A helical surface rich in lysine, arginine and glutamine poses a chemical problem: a binder must accommodate flexible, water-loving side chains while also covering the leucine, valine and alanine scattered among them. The surface here belongs to the small ribosomal subunit protein bS20 from Candidatus Uhrbacteria, and the binder is a nanobody. Every structure and binding effect described comes from calculation rather than experiment.

The target sequence, which may be one domain of the protein, is: MPNTSAAKKDLRQSSKRAERNTRIKEGMLYAAKMVRKAVESGNVEEARKQVLVAQQIFAKAAQKDIIKKNTASRRTSRLAKRVHALGSQK

The starting nanobody is: QVQLQESGGGLVQAGGSLRLSCAASRSLSSNGQLNWYRQPPGMQRELVATILSDGIIVYADSVKGRFTISRDRARNTVYLQMNSLKPEDTGVYYCNALTRGGGGLPFDDYWGQGTQVTVSS

A model of the two together, with the target as the first chain:
């Protein structure tokens, strides 16, 4: 079955999608890490900027069906909550 | 260039309510976040509430359940409804819009001039 011309084309296209999806997933992990780093450093200004970057990356992943829309929203919300905890009264 | 103007501050007794408004001079980017900050007397400015472009809302724990952020896109206005006010809510409240264009464009960070909220015991 995979040796037909149409089946071979489908395998190549599926492999390219898998590689793209891996890169997007790695980007999501990095974006979340950057928010946590900014929060741990106490830098509210940087942390809120990194949440905006993470939101955009998670939204793109949801558009590509790598994660569900509600998963993207929950992950963004959790990161934004960490920034609000950092911005607590002193 | 966007100008933000807060209004609705004032003096209120503990337990009372105020509604803050933040009018923007033009429509804000859909790729951003709108924030309310406050600066208590003699203290650093702190983040109070956030509404993200996709409608996600987050509050500081100290105001959760008492404050509500909302927006009216048609009027380019953000609101902060503050209920059950406490003396520790006293401070200057600032509206903030943080936006970023797609494709790695620089951040635009807009601030209002602030409105005073004073809660007496």
């Amino acid at each position: 079955m995979p040796n037909t011309s149409a089946a071979k084309k489908d395998l190549r296209q599926s492999s390219k999608r898998a590689e793209r999806n891996t890169r997007i997933k790695e980007g999501m992990l990095y974006a979340a890490k950057m928010v946590r780093k900014a929060v741990e450093s106490g830098n509210v200004e940087e942390a809120r900027k990194q949440v905006l970057v993470a939101q955009q990356i998670f939204a793109k992943a949801a558009q590509k069906d790598i994660i569900k829309k509600n998963t993207a929203s929950r992950r963004t919300s959790r990161l934004a909550k960490r920034v609000h905890a950092l911005g607590s009264q002193k | 260039q966007v100008q933000l103007q807060e209004s609705g501050g004032g003096l209120v007794q503990a337990g009372g309510s105020l509604r803050l408004s933040c009018a923007a001079s033009r429509s804000l980017s859909s790729n951003g976040q709108l924030n309310w900050y406050r600066q208590p007397p003699g203290m650093q400015r702190e983040l109070v509430a956030t509404i993200l472009s996709d409608g996600i809302i987050v509050y500081a724990d100290s105001v959760k359940g008492r404050f509500t952020i909302s927006r009216d896109r048609a009027r380019n206005t953000v609101y902060l409804q503050m209920n059950s006010l406490k003396p520790e809510d006293t401070g200057v409240y600032y509206c903030n819009a943080l936006t970023r264009g797609g494709g790695g464009l620089p951040f635009d960070d807009y601030w209002g001039q602030g409105t005073q909220v004073t809660v007496s015991s």

Residues are numbered sequentially along each chain, not by an antibody convention. All mutations are in the nanobody, and each step is compared with the current lead, the best design up to that point.

The first step is G32->K/L52->G. G32, in CDR1, only grazes target L52, while the nanobody's own L52, in CDR2, rests against target Q55. The variant is predicted to bind much worse and has no reliable placement on the target. A lysine added near a basic surface could be responsible, as could the loss of the leucine side chain, and this step cannot separate them.

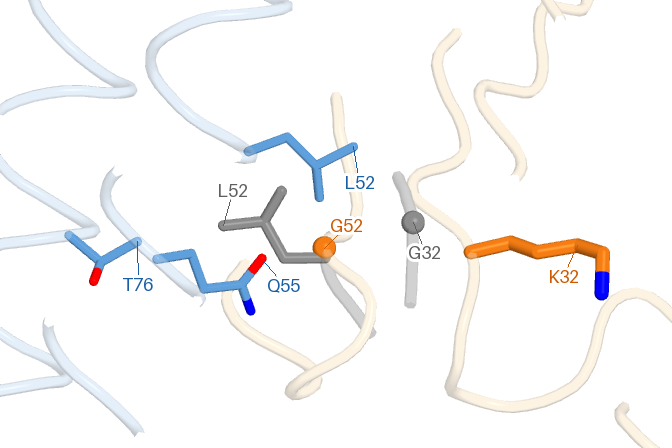
G32->K/L52->G laid onto the lead's pose near target L52, Q55 and T76, with old side chains in gray, new ones in orange and target residues in blue. These views use one predicted model apiece and draw its polar contacts as dashes; the description keeps to bonds found in a majority of the models.

L98->F alters a CDR3 leucine that nestles against target R48, K49 and L52. It comes out far behind in the prediction, with no dependable binding geometry. Both side chains are hydrophobic, so shape is the likely issue: a flat, rigid ring may not fit where a branched leucine does.

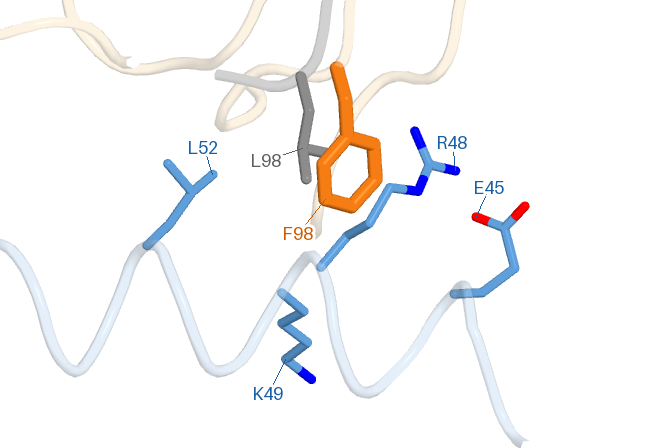
L98->F beside target E45, R48, K49 and L52.

S53->P replaces a CDR2 serine that just brushes target Q55. Predicted binding is essentially unchanged, and the starting design remains the lead. The proline lies against target L52 and Q55, while the nanobody's L52 shifts from target Q55 to V51. The loop seems to tolerate a rigid residue here, rearranging its contacts without a net gain.

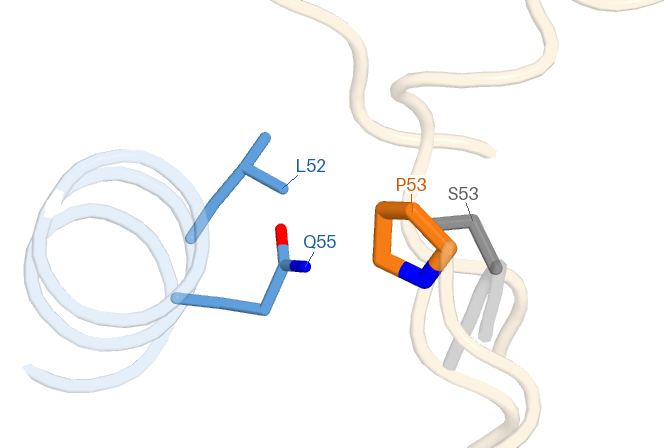
S53->P with target L52 and Q55.

S53->L/L98->Y changes that same peripheral serine together with the leucine lying on target R48, K49 and L52. The pair is predicted to bind much worse, and its position on the target is uncertain. Tyrosine's result agrees with the idea that an aromatic ring fits poorly at 98, although the new leucine at 53 may also contribute.

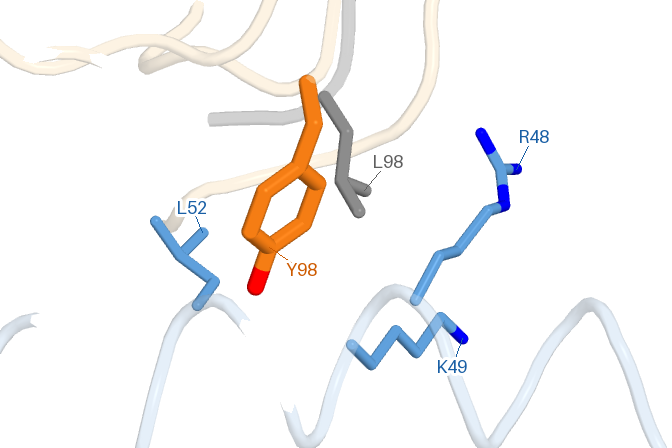
L98->Y overlaid on the lead's pose, with target R48, K49 and L52.

The next step, D109->T, concerns a CDR3 aspartate that forms a salt bridge with target R48 but also sits near the like charge of target E45. The prediction puts the variant far behind and gives it no trustworthy pose. A neutral threonine would remove both the attraction and the repulsion, so the result suggests that the salt bridge is worth more than the nearby glutamate costs.

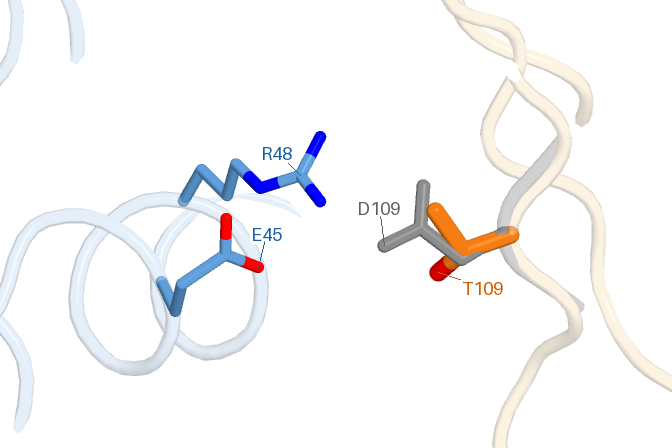
D109->T on the lead's pose, next to target E45 and R48.

N31->R lengthens a CDR1 residue that makes only glancing contact with target L52 and Q56. This variant is predicted to bind worse. It has a new backbone hydrogen bond to target Q56, which does not explain the decline. Extra positive charge facing an already basic protein is one possible cause.

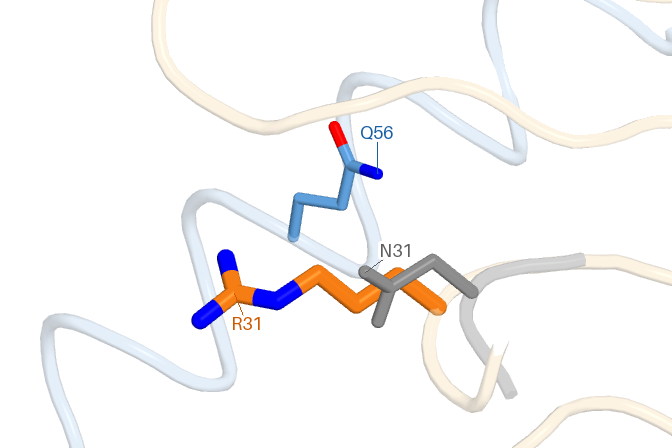
N31->R near target Q56.

D54->G/V58->A shortens two CDR2 residues. D54 hydrogen-bonds to target Q55, and V58 sits against target A80, K81 and H84. The variant comes out behind in the prediction, without a well-defined pose. Glycine gives up the side-chain hydrogen bond and alanine offers less nonpolar surface, so either could account for the loss.

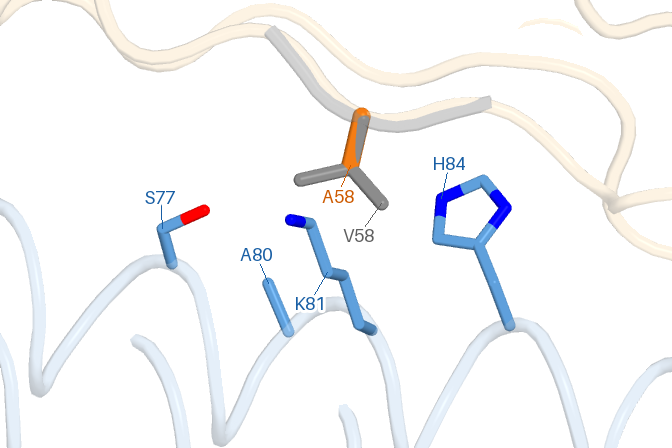
V58->A placed on the lead's pose among target S77, A80, K81 and H84.

In N31->I/I56->D, the asparagine at the fringe of target L52 and Q56 changes along with a CDR2 isoleucine that covers target S73, T76 and S77. Binding is predicted to be much worse, and no convincing complex emerges. Although those target residues are polar, pressing a carboxylate against them would mean stripping away its water. That is a plausible cost, but the mutation at 31 may share the blame.

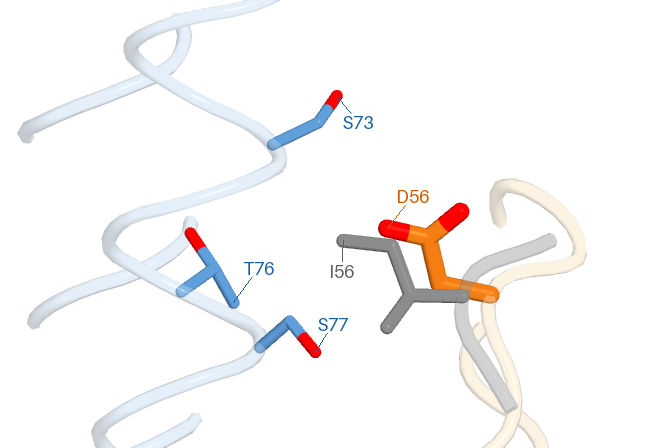
I56->D superimposed on the lead's pose, with target S73, T76 and S77.

V58->R/N96->D puts charges in place of the valine on target A80, K81 and H84 and a CDR3 asparagine that hydrogen-bonds to target R48. The design falls far behind in the prediction and cannot be placed with confidence. An aspartate might be expected to suit target R48, but an arginine at 58 would bring bulk and positive charge close to target K81. Their separate effects remain unknown.

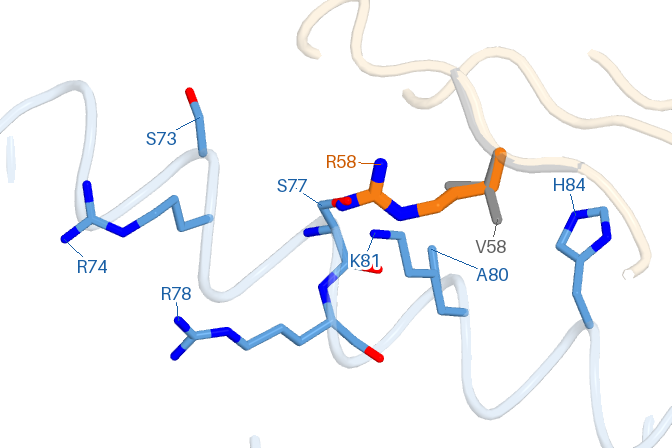
V58->R on the lead's pose, with nearby target residues including R74, S77, R78, A80, K81 and H84.

G32->K/F107->K introduces lysines at the glycine skimming target L52 and at a CDR3 phenylalanine that leans on target K49 and L52. This design is predicted to bind much worse, with its orientation unresolved. Lysine at 107 would trade a hydrophobic ring for a like charge beside target K49. However, G32->K has now appeared in two strongly disfavored variants, so the loss cannot be assigned to 107 alone.

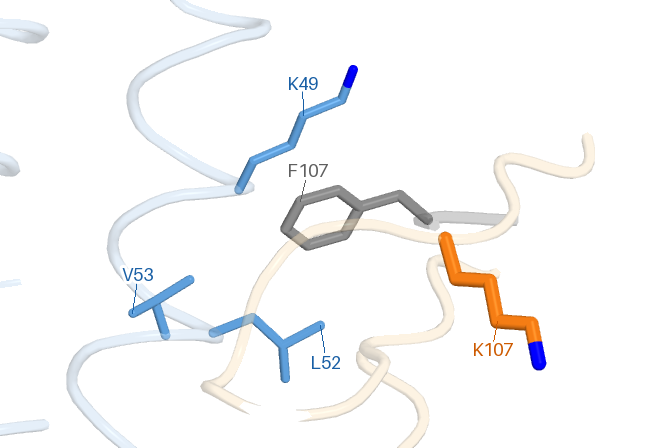
F107->K laid over the lead's pose beside target K49, L52 and V53.

T50->V/D54->S acts on two polar CDR2 residues. T50 both touches and hydrogen-bonds to target H84, and D54 hydrogen-bonds to target Q55. The prediction is for much worse binding, and it settles on no clear pose. Valine has nearly the shape of threonine but lacks its hydroxyl, while serine may be too short to stand in for aspartate. Both hydrogen bonds are therefore at risk.

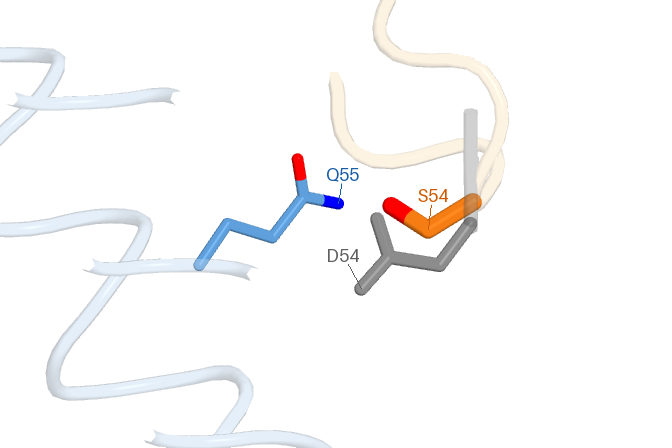
D54->S on the lead's pose, near target Q55.

T50->I changes the threonine paired with target H84 on its own. It comes out far behind in the prediction, again lacking a credible pose. Isoleucine and valine both remove the hydroxyl, which points to the hydrogen bond with the histidine as important, though isoleucine's extra bulk may also matter.

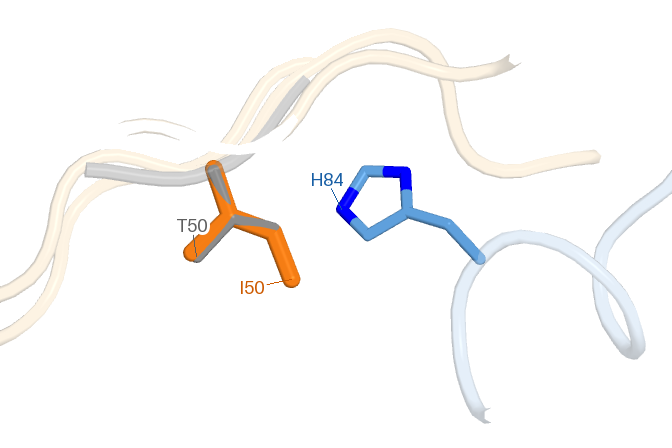
T50->I overlaid on the lead's pose at target H84.

R100->K exchanges one basic residue for another in CDR3, where the arginine hydrogen-bonds to target Q56. The variant comes out about level in the prediction, so the lead stays the same. The lysine loses the hydrogen bond and makes only light contact with target L52 and Q56. That bond apparently contributes little.

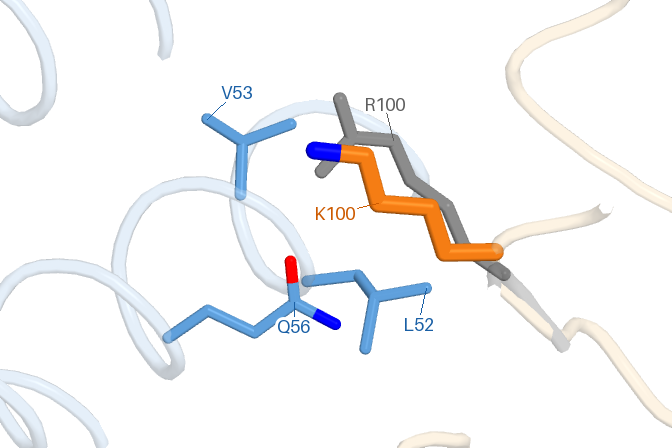
R100->K with target L52, V53 and Q56.

Q33->M/G104->S combines a mutation in CDR1, where Q33 hydrogen-bonds to the backbone of target R48, with one at a CDR3 glycine that has no lasting target contact. The variant is predicted to bind better and becomes the current lead. M33 lies against target R48, V51 and L52, while S104 still makes no consistent contact. Elsewhere, the nanobody's L47 and R100 gain backbone hydrogen bonds to target S88 and Q56 respectively, and its L52 leaves target Q55. A flexible, nonpolar methionine plausibly suits this hydrophobic patch, but serine could also help by shaping CDR3, so the credit belongs to the pair.

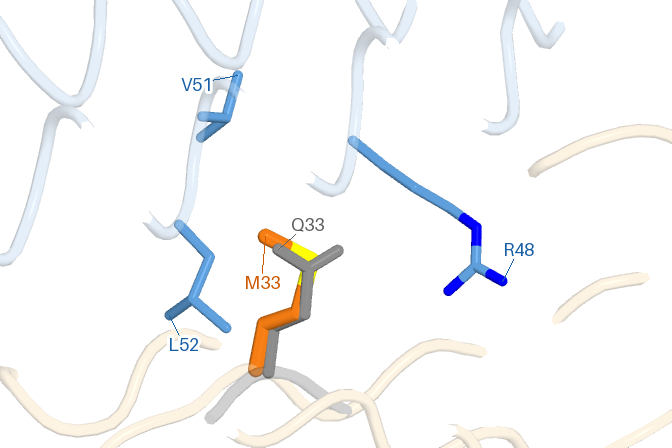
Q33->M against target R48, V51 and L52.

V58->L, made in this new lead, enlarges the valine resting on target A80, K81 and H84. The resulting design is predicted to bind much worse and has no secure placement. With no reliable contacts to inspect, it is unclear why so modest a change has so large an effect in this sequence.

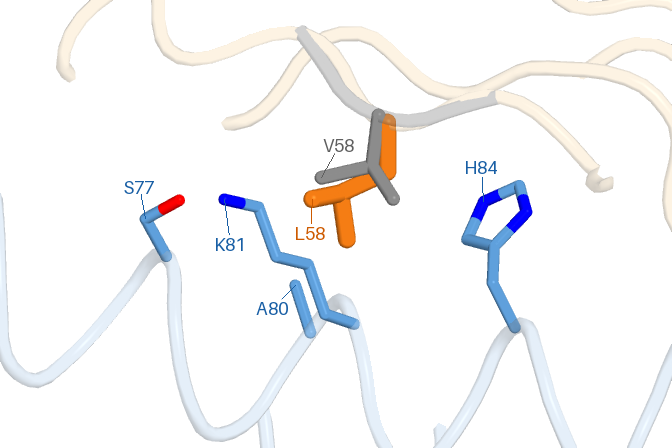
V58->L laid onto the lead's pose, with target S77, A80, K81 and H84.

R100->L replaces an arginine that, in the current lead, lies along target L52 and V53 and hydrogen-bonds to target Q56. The variant comes out ahead in the prediction and takes over as lead, retaining M33 and S104. L100 contacts target L52 and Q56 without those hydrogen bonds, and the backbone bond from the nanobody's L47 to target S88 also disappears. Lysine made little difference here earlier, so the gain probably comes from keeping nonpolar contact while shedding a positive charge.

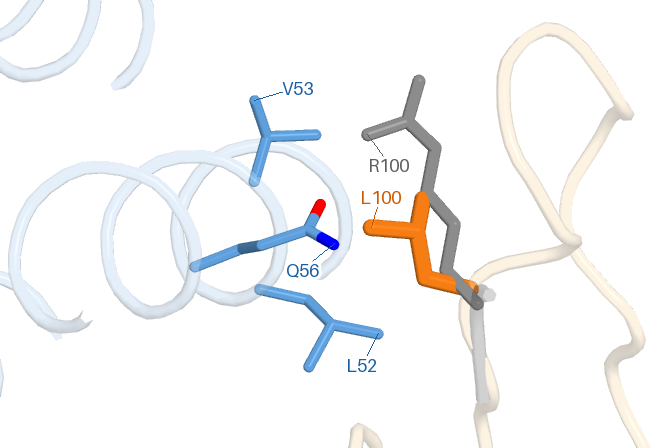
R100->L alongside target L52, V53 and Q56.

V58->L is now made in the lead carrying L100, where the valine still meets target A80, K81 and H84. This time the variant is predicted to bind better, and it becomes the current lead. L58 keeps those partners and adds a backbone hydrogen bond to target H84. The nanobody's L47 now lies against target G87 and bonds to its backbone, and N31 contacts target Q56. In exchange, M33 loses contact with target R48 and V51, and T50 sits less closely against target H84.

These shifts suggest that the nanobody reseats slightly. The two V58->L variants differ only at distant position 100, and the contacts do not explain their opposite outcomes. Leucine's advantage at 58 thus depends on its background and deserves caution.

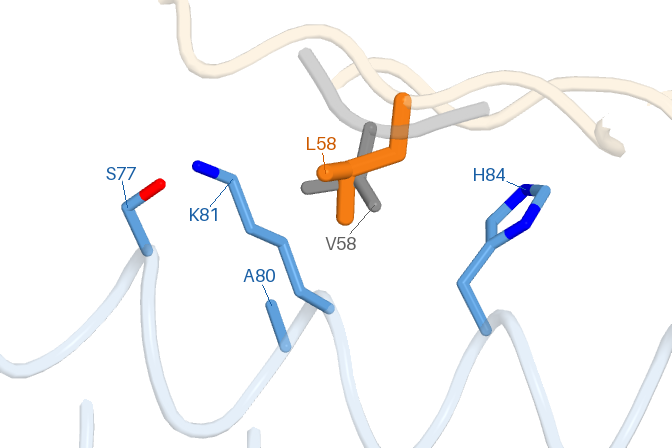
V58->L with target S77, A80, K81 and H84.

I56->S shrinks the isoleucine that now covers target T76 and S77. The prediction places this variant far behind the lead. The serine makes no persistent contact, D54 switches its hydrogen bond from target Q55 to S73, and L58 loses its backbone bond to target H84. M33 and T50 recover some contact, evidently too little to compensate. Together with the earlier aspartate variant, this suggests that position 56 needs nonpolar bulk despite its polar partners.

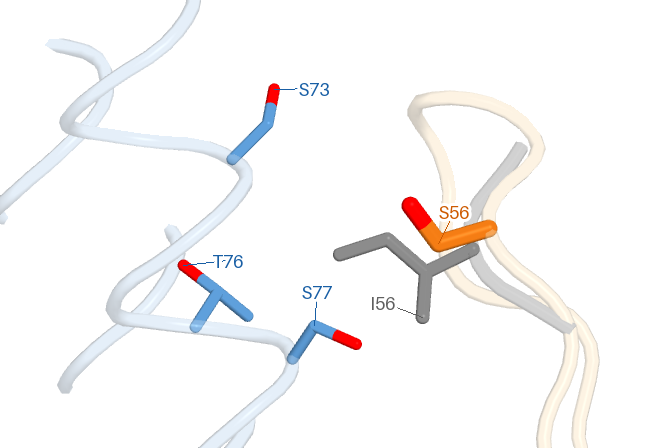
I56->S near target S73, T76 and S77.

S29->F places a large ring at a CDR1 position that has no regular contact with the target. It is predicted to bind much worse, and no reliable pose is found. Direct contacts offer no explanation, though a change in the loop's conformation is possible.

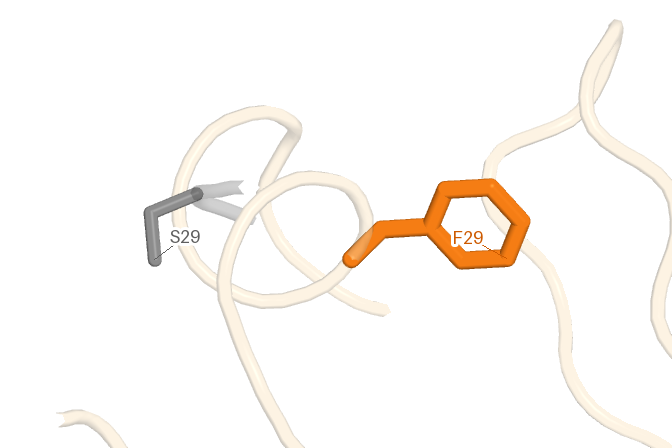
S29->F on the lead's pose, with no target residue close enough to be drawn.

The best design overall carries Q33->M/V58->L/R100->L/G104->S. It is predicted to bind much better than the starting nanobody, although its modelled interface is only moderately certain.

Its sequence is: QVQLQESGGGLVQAGGSLRLSCAASRSLSSNGMLNWYRQPPGMQRELVATILSDGIILYADSVKGRFTISRDRARNTVYLQMNSLKPEDTGVYYCNALTLGGGSLPFDDYWGQGTQVTVSS

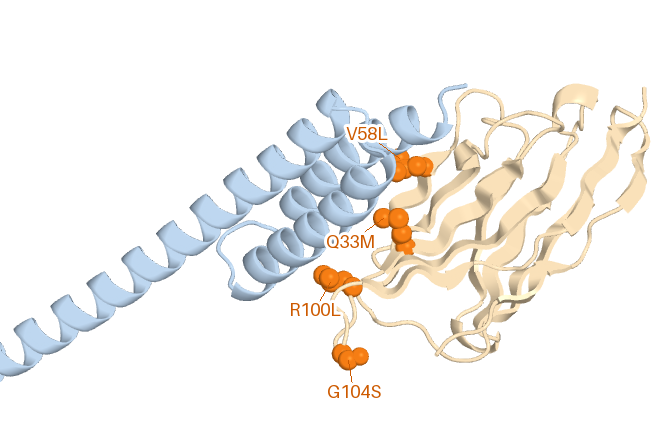
The whole final complex, with the target in pale blue, the nanobody in pale orange and the side chains that differ from the start as orange spheres.

The predictions favor a binder that covers this target's nonpolar patches while keeping a few well-placed polar partners. Around target K49, L52 and V53, the CDR3 residues L98, L100 and F107 supply the hydrophobic surface, with leucine preferred over a ring at 98 and over arginine at 100. Target R48 is held by the salt bridge from D109 and by hydrogen bonds from N96 and framework Y37. M33 and S104 are favored as a pair, although neither is a main contact in the final model.

Farther along the site, the predictions favor isoleucine at 56 over target T76 and S77, a hydroxyl at 50 for target H84, and an aliphatic residue at 58 against target A80, K81 and H84, with leucine preferred only alongside L100. D54 hydrogen-bonds to target Q55, and the framework extends the interface through L47 at target H84 and G87 and a salt bridge from E46 to target K90. These last contacts are modelled, but no single mutation tests them.

The predictions weigh against aromatic residues at 29 and 98, small polar residues at 56, and losing the hydroxyl at 50 or the carboxylate at 109. Every variant that adds a lysine or arginine at a previously neutral position also comes out behind, though most carry a second mutation. On this basic surface, they favor well-fitted nonpolar side chains and little added positive charge.